The starting design was an 83-residue minibinder, two helices joined by a loop, lying against a helical surface of the regulatory protein RecX from Candidatus Planktophila dulcis.

Here is the target: MKTRGVEDDIAQAVVFRLQETGLVNDREFAAAWATSRHSHKKLSKRIIAGELRQKGVTQEQIDEALDGIDDESEYRVAFDLGFKKYNTMSRLEPDVQIRRIQSLLARKGFNFTIISRVLRELDLVNN

And here is the starting binder: GKEEIRERIEKLEAIKKAATKAMRKALKAVIKKDDEVEDDEDDEESKEIESKLFDIAYKITKENARFQRSLILQIVILELKLQ

Folding the sequences together gives this model.
Amino acid sequence: MKTRGVEDDIAQAVVFRLQETGLVNDREFAAAWATSRHSHKKLSKRIIAGELRQKGVTQEQIDEALDGIDDESEYRVAFDLGFKKYNTMSRLEPDVQIRRIQSLLARKGFNFTIISRVLRELDLVNN
Amino acid sequence: GKEEIRERIEKLEAIKKAATKAMRKALKAVIKKDDEVEDDEDDEESKEIESKLFDIAYKITKENARFQRSLILQIVILELKLQ
Repeated sequence: MKTRGVEDDIAQAVVFRLQETGLVNDREFAAAWATSRHSHKKLSKRIIAGELRQKGVTQEQIDEALDGIDDESEYRVAFDLGFKKYNTMSRLEPDVQIRRIQSLLARKGFNFTIISRVLRELDLVNN
Repeated sequence: GKEEIRERIEKLEAIKKAATKAMRKALKAVIKKDDEVEDDEDDEESKEIESKLFDIAYKITKENARFQRSLILQIVILELKLQ
């Protein structure tokens, strides 16, 4: 009877350690990938979440990985991308410039609020 | 003896730590290769390469987790021998 209680405690500790190992590895993967995709590939949080979900990363770990990307960081990435695009279109009419920047930022998954803010800061739209 | 068993456990714990360090290094290298892929949304070849790099990065973390679990089981067997 005494040895049965010890064996149960050991089995529970093993299960816990094995579960912890999987959670730690998934967390590290999600964090490293999310940071790189956002800062280097200029992808929105929405697109990155979809990529991680496709691999079966849990929503909780996706949320953790994206927690460090606040609204200003997301705007800054979108602005840098829009500004680079804008500088390639100096000969185009403003309405064409607007449409191409909107299309680019939408493909990267940025929402209307962010896209509108980028266009305002590039002096392509009023207000 | 029990001293020998404790030394084997310490070696296995060191191997676990080294494997995680190697996993992190490999993951960083794959991410660096992904960063070097051309950012062209209309290029199917670039999308395919990025998809493969994503798969490799995920696989590296899963392989480390599997290896870690194998080492944990070996350690538990040795811990039972200490009792």

At the centre, binder residues L27, I31, F54, A57, Y58 and T61 gathered around two aromatic target residues, F29 and W33. Towards one end, acidic residues in and near the binder's loop met the target's R37, K41 and K108. Towards the other, the second helix ran past the target's N25, L18, R17 and V14. All structures and binding effects here are model predictions, and experiments might tell a different story.

Each variant was built on the best design up to that point and compared with it. I'll call that design the reference.

## Variant 1: D39→Q, E41→Y, Y58→E

The D39→Q, E41→Y and Y58→E variant was predicted to lose a great deal of affinity. Both loop acids had formed salt bridges with target K108, while the tyrosine had rested against target F29 and K55. The variant could not be placed reliably, so we have no new contacts to inspect. Losing the charge pairs, the ring or both could have been responsible.

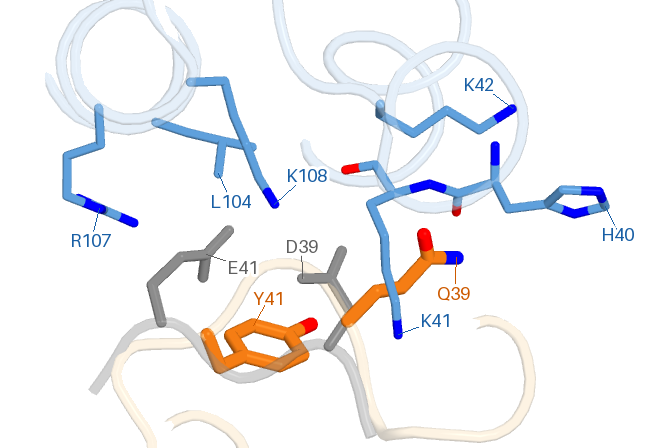
E41→Y and D39→Q laid onto the earlier pose near target R107 and K108, with old side chains gray, new ones orange and target residues blue. In every panel, a dashed line is a polar contact in that particular model; the text goes by what most predictions agree on, which may be fewer bonds.

## Variant 2: D35→E, E50→I, Y58→K

After D35→E, E50→I and Y58→K, the binder was expected to bind far more loosely. Binder D35 had hydrogen-bonded to target S36, and binder E50 had paired with target K41. Isoleucine cannot make that pair, and the new lysine may have put positive charge beside target K55. Without a trustworthy structure, these remain guesses.

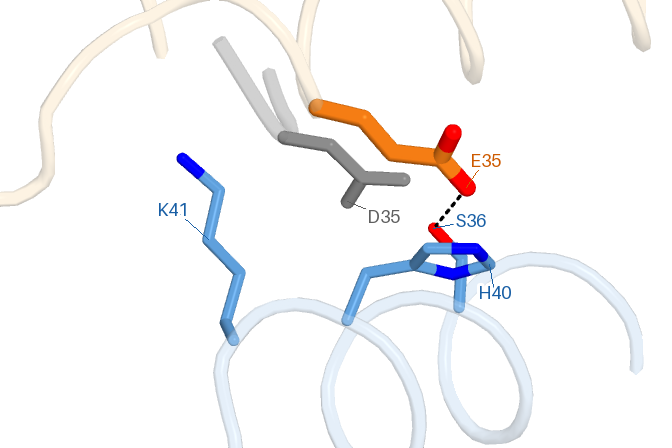
D35→E beside target S36, H40 and K41.

## Variant 3: I72→W, V76→F

The mutant carrying I72→W and V76→F was classified by the prediction as affinity-reducing. The original side chains had covered target V14, R17 and L18, and their replacements gave no dependable binding arrangement. Aromatic rings offer more hydrophobic surface, but they need room, which this patch may have lacked.

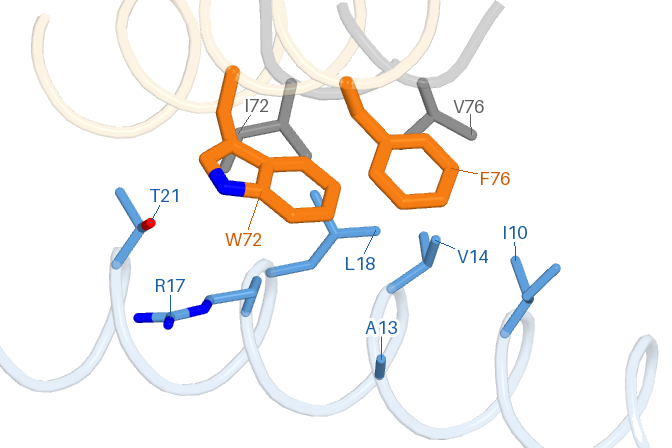
I72→W and V76→F with target V14, R17, L18 and their neighbours.

## Variant 4: E13→R, L53→I, Y58→F

In the model, E13→R, L53→I and Y58→F appeared to leave the binder worse at binding RecX. The first two positions went from grazing the target to making no consistent contact. Phenylalanine kept the packing against target F29 and K55 but lacked the hydroxyl that had bonded to the K55 backbone. Binder A57 also lost touch with target W33, and we cannot tell which loss mattered.

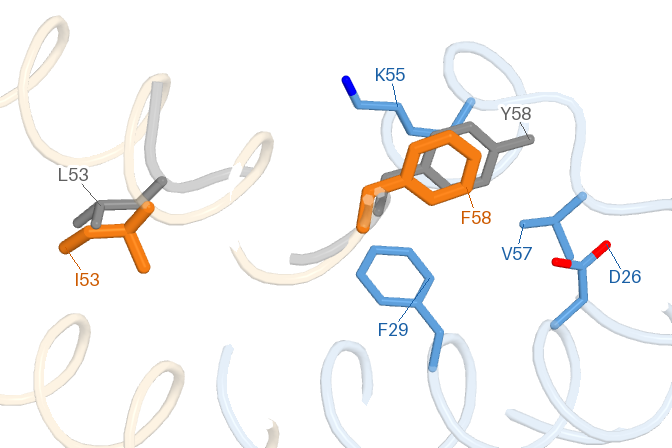
Y58→F and L53→I, shown with target D26, F29, K55 and V57.

## Variant 5: M23→T, T61→I, A65→T

The M23→T, T61→I and A65→T variant suffered a large loss of predicted affinity. Binder M23 had only brushed the target, but T61 and A65 had both sat against target N25, with T61 also touching F29. No reliable complex emerged. Perhaps the larger side chains crowded a place where the helix passed close to RecX.

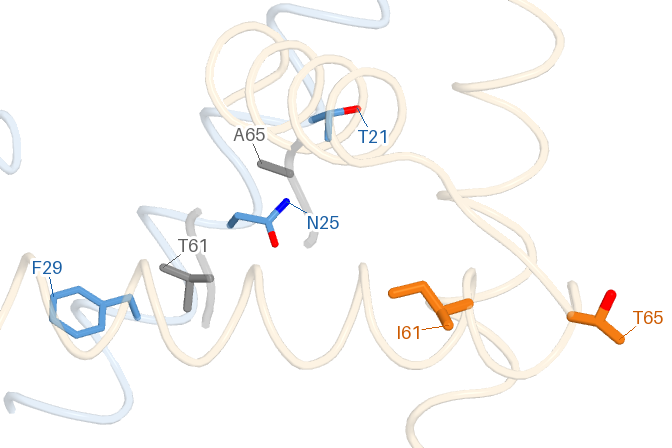
T61→I and A65→T laid onto the earlier pose, with target T21, N25 and F29.

## Variant 6: M23→W, N64→D

After M23→W and N64→D, the binder was predicted to bind tighter. Where methionine had hardly reached target N25 and E28, tryptophan lay against both, and the aspartate preserved the hydrogen bond to N25. Binder T61 gained a backbone hydrogen bond with N25 too, although the loop's E41 lost its bridge to target K108. The broad ring plausibly filled unused space, but neither mutation was tested alone. Both were carried forward in the new reference.

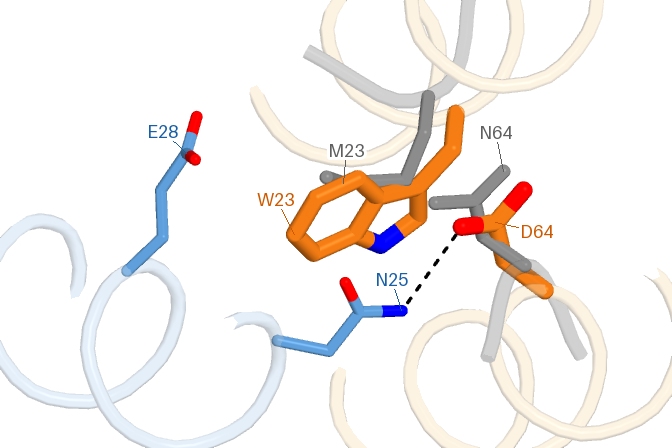
M23→W and N64→D next to target N25 and E28.

## Variant 7: D35→N, Y58→Q, I72→T

For D35→N, Y58→Q and I72→T, the computed classification was affinity-enhancing. Asparagine kept the hydrogen bond to target S36 and still touched H40, though without hydrogen-bonding to it. Glutamine stayed against target F29 but let go of K55, and threonine retained the contacts with target R17 and L18.

Elsewhere, binder S51 gained a hydrogen bond to target K55, and binder V76 reached target R17, while a few other contacts disappeared. That mixed exchange does not clearly explain the gain. All three mutations joined W23 and D64 in the reference.

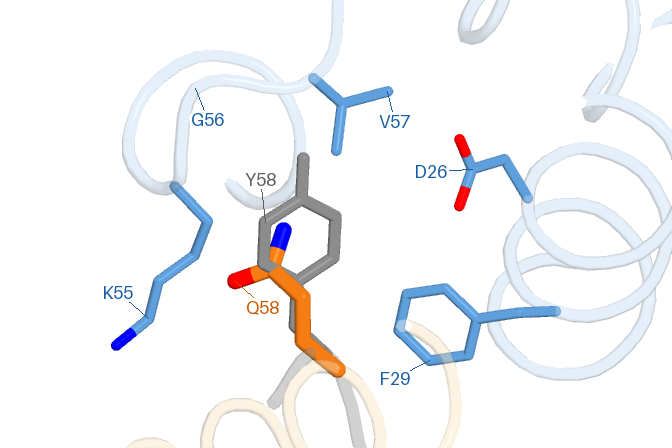
Y58→Q among target D26, F29, K55, G56 and V57.

## Variant 8: N35→E, A57→F, E79→V

In the model, N35→E, A57→F and E79→V left the binder much worse at binding, with no convincing placement on the target. Binder A57 had nestled against target F29 and W33, where another ring might not fit. Valine could not replace the salt bridge from binder E79 to target R17, and the longer side chain at 35 may have disturbed the bond to target S36.

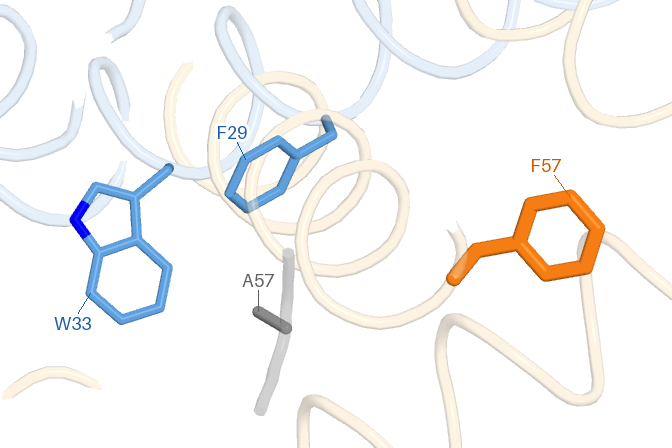
A57→F laid onto the earlier pose beside target F29 and W33.

## Variant 9: A57→P, A65→R, L73→F

The A57→P, A65→R and L73→F variant was predicted to lose affinity heavily. Proline kept contact with target W33 but lost F29. Arginine exchanged target N25 for G22 and a salt bridge with D26, while phenylalanine touched target V14 instead of L18. Binder I31 and D34 also came away from W33. Proline tends to distort helices, which may have cost more than a new salt bridge could repay.

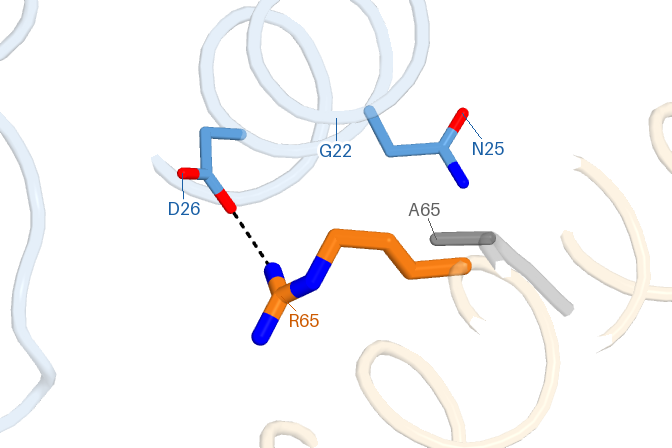
A65→R with target G22, N25 and D26.

## Variant 10: E41→D, V76→I

After E41→D and V76→I, the binder was expected to bind much as before. In the reference, binder E41 paired with target R107, and the shorter aspartate did the same. Isoleucine, like valine, touched target V14 and R17. Similar chemistry gave similar contacts, and neither mutation was kept.

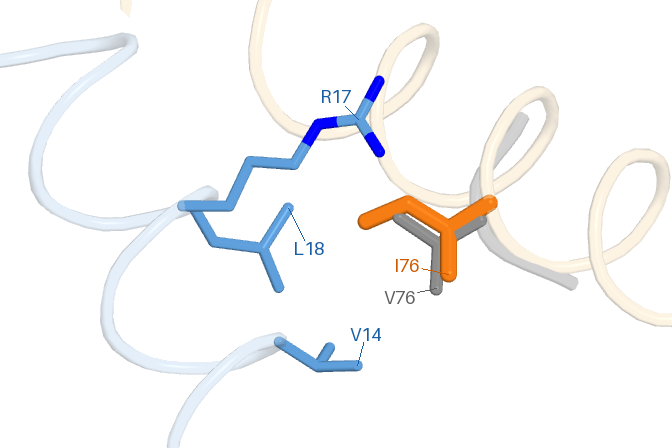
V76→I alongside target V14, R17 and L18.

## Variant 11: E50→I, V76→K

The prediction classed E50→I with V76→K as strongly affinity-reducing. Binder E50 had bridged to both R37 and K41 on the target, whereas isoleucine merely skimmed W33 and R37. The lysine still touched target V14 but no longer R17, which also lost its bridge to binder E79. Both mutations plausibly worsened the charge match, one removing an acid and the other adding a base near an arginine.

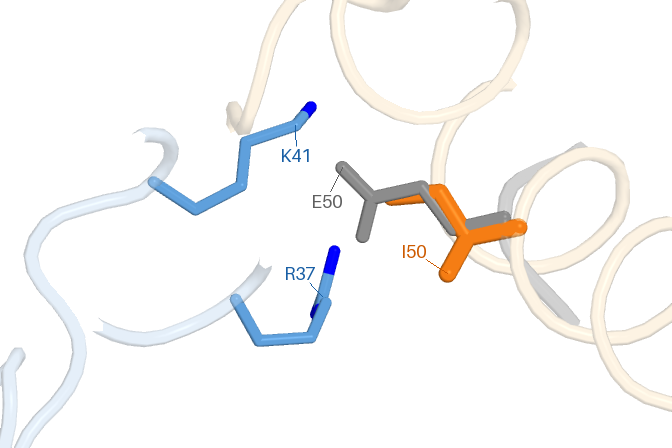
E50→I near target R37 and K41.

## Variant 12: E41→D, R69→M

In the model, E41→D and R69→M appeared to leave the binder no better or worse. Aspartate again held target R107. Methionine kept arginine's contacts with target L18 and T21 and added G22, while binder T72 gained a hydrogen bond to T21. This suggests that position 69 contributed packing more than charge. The reference stayed unchanged.

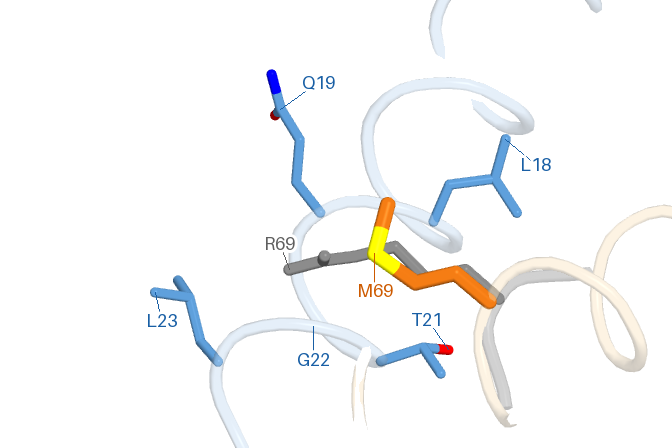
R69→M with target L18, T21, G22 and adjacent residues.

## Variant 13: R24→N, E79→D

The R24→N and E79→D variant showed a steep fall in predicted affinity, and its position on RecX was uncertain. Binder R24 had paired with target E28, and binder E79 with target R17. Asparagine has no charge, and aspartate has less reach than glutamate, so both salt bridges may have suffered.

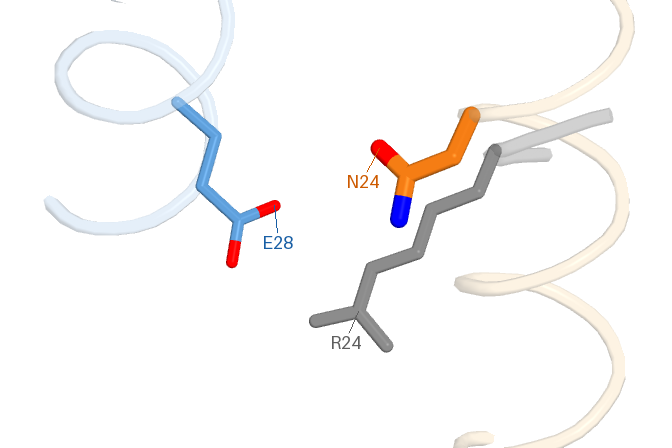
R24→N beside target E28.

## Variant 14: E41→A, T72→I

After E41→A and T72→I, modelled binding stayed about the same. Alanine gave up the salt bridge to target R107. Isoleucine added target T21 to its contacts with R17 and L18, although binder V76 slipped off R17. Either the loop's bridge mattered little or the changes offset each other. Neither mutation was carried forward.

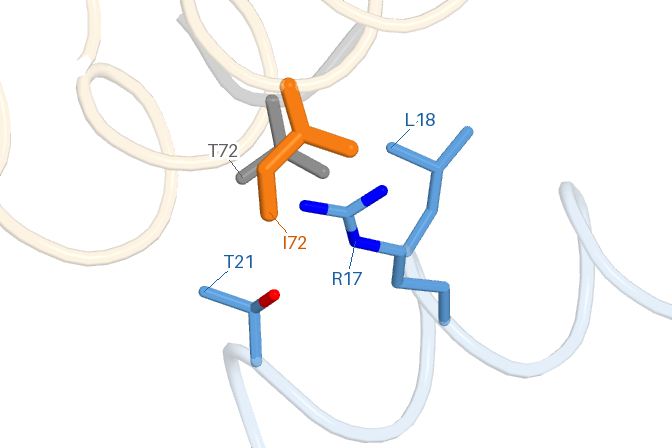
T72→I next to target R17, L18 and T21.

## Variant 15: D34→W, A57→L

The D34→W and A57→L mutant was computed to be strongly affinity-reducing. Binder D34 had done three jobs on the target: packing against W33, pairing with R37 and making a backbone hydrogen bond with K41. Tryptophan managed only a glancing touch on K41. Leucine still met target F29 and W33, but binder I31 lost W33. The missing acid and the added bulk could both have contributed.

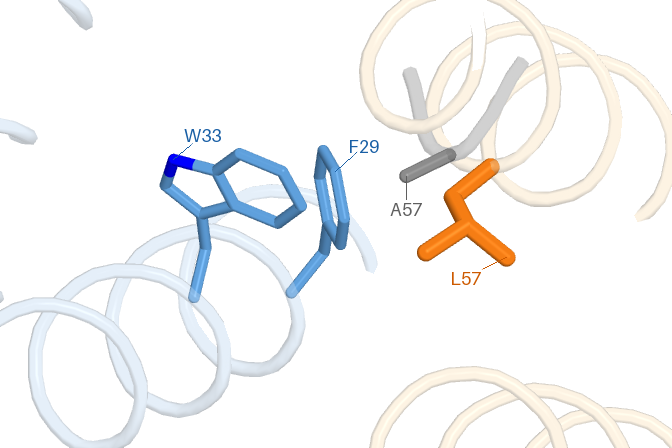
A57→L with target F29 and W33.

## Variant 16: S51→D, R69→M

In the model, S51→D and R69→M left the binder about as good at binding as the reference. Serine had hydrogen-bonded to target K55, yet aspartate scarcely touched it, despite their opposite charges. Methionine again added target G22, and binder T61 and T72 gained hydrogen bonds with target N25 and T21, respectively. The pair was not retained.

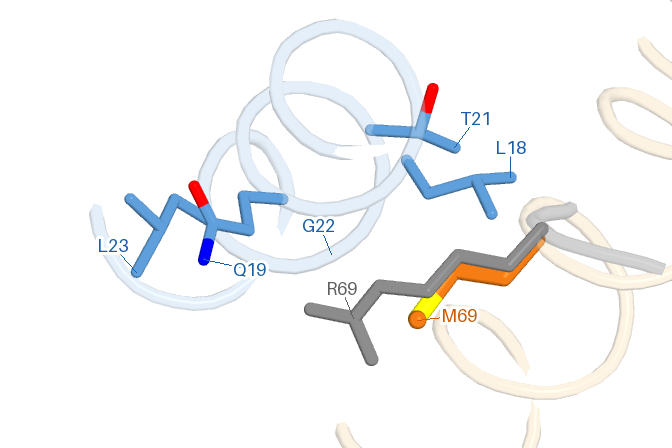
R69→M among target L18, Q19, T21, G22 and L23.

## Variant 17: D34→Q, Q58→M, I75→D

The D34→Q, Q58→M and I75→D variant was predicted to lose substantial affinity, and no credible bound arrangement was found. Binder Q58 had rested on target F29, and binder I75 had only just reached target R17. Neutralising binder D34 ruled out its salt bridge with target R37, a reasonable suspect, though we cannot separate the three effects.

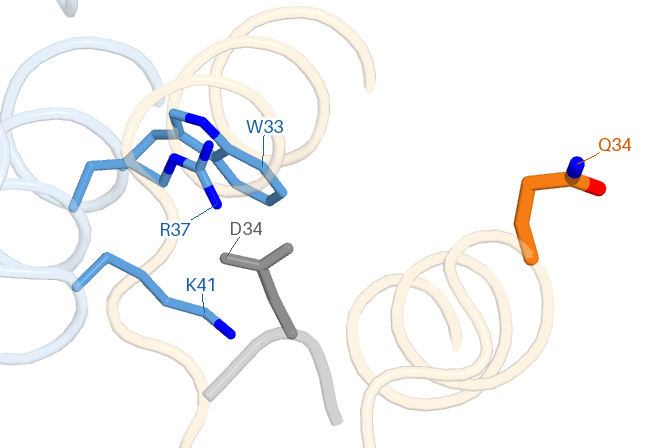
D34→Q laid onto the earlier pose near target W33, R37 and K41.

## Variant 18: R24→V, V30→M

After R24→V and V30→M, the binder was expected to bind more loosely. The salt bridge to target E28 dwindled to a faint contact, while position 30 only grazed target W33 with either side chain. The lost charge pair seems the likelier explanation.

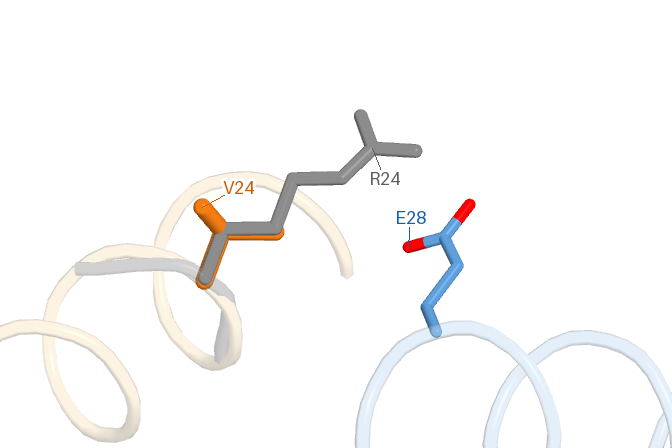
R24→V near target E28.

## What RecX wants from a binder

The best design overall was variant 7, carrying M23→W, D35→N, Y58→Q, N64→D and I72→T. It was predicted to bind far better than the start, and its interface was modelled with confidence.

Here is its sequence: GKEEIRERIEKLEAIKKAATKAWRKALKAVIKKDNEVEDDEDDEESKEIESKLFDIAQKITKEDARFQRSLTLQIVILELKLQ

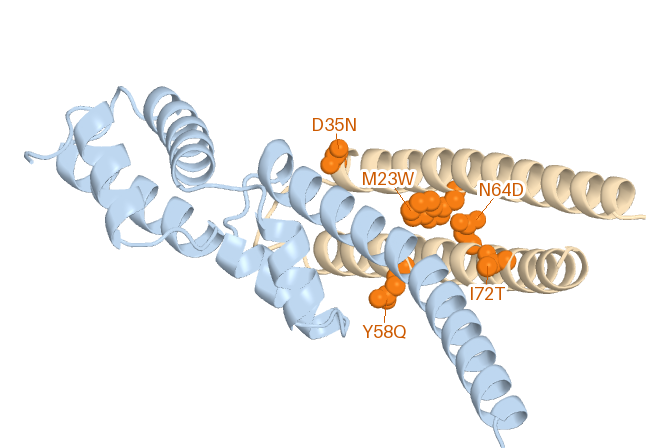
The whole final complex, with the target pale blue, the binder pale orange and side chains that differ from the start as orange spheres.

Because mutations always came in groups, the lessons for single positions are inferences. The predictions favored a centre in which binder L27, I31, F54, A57 and T61 covered target F29 and W33. They also favored a broad ring at binder position 23, alongside a hydrogen-bonding aspartate at 64, around target N25. Neutral amides served at 35 and 58, so an aromatic residue at 58 was not essential.

Around that centre, the predictions favored complementary charges: binder R24 against target E28, binder D34 and E50 against the target's R37 and K41 patch, and binder E79 against target R17. Every variant that altered one of those four fared worse. Modest, uncharged side chains suited binder positions 72 and 76, while 41, 51 and 69 tolerated some change.

What the predictions argued against was replacing the binder's small alanines at 57 and 65, putting proline into the second helix, or placing glutamate at 35. The same went for paired aromatic rings at 72 and 76, and for a positive charge at 76, beside the target's R17.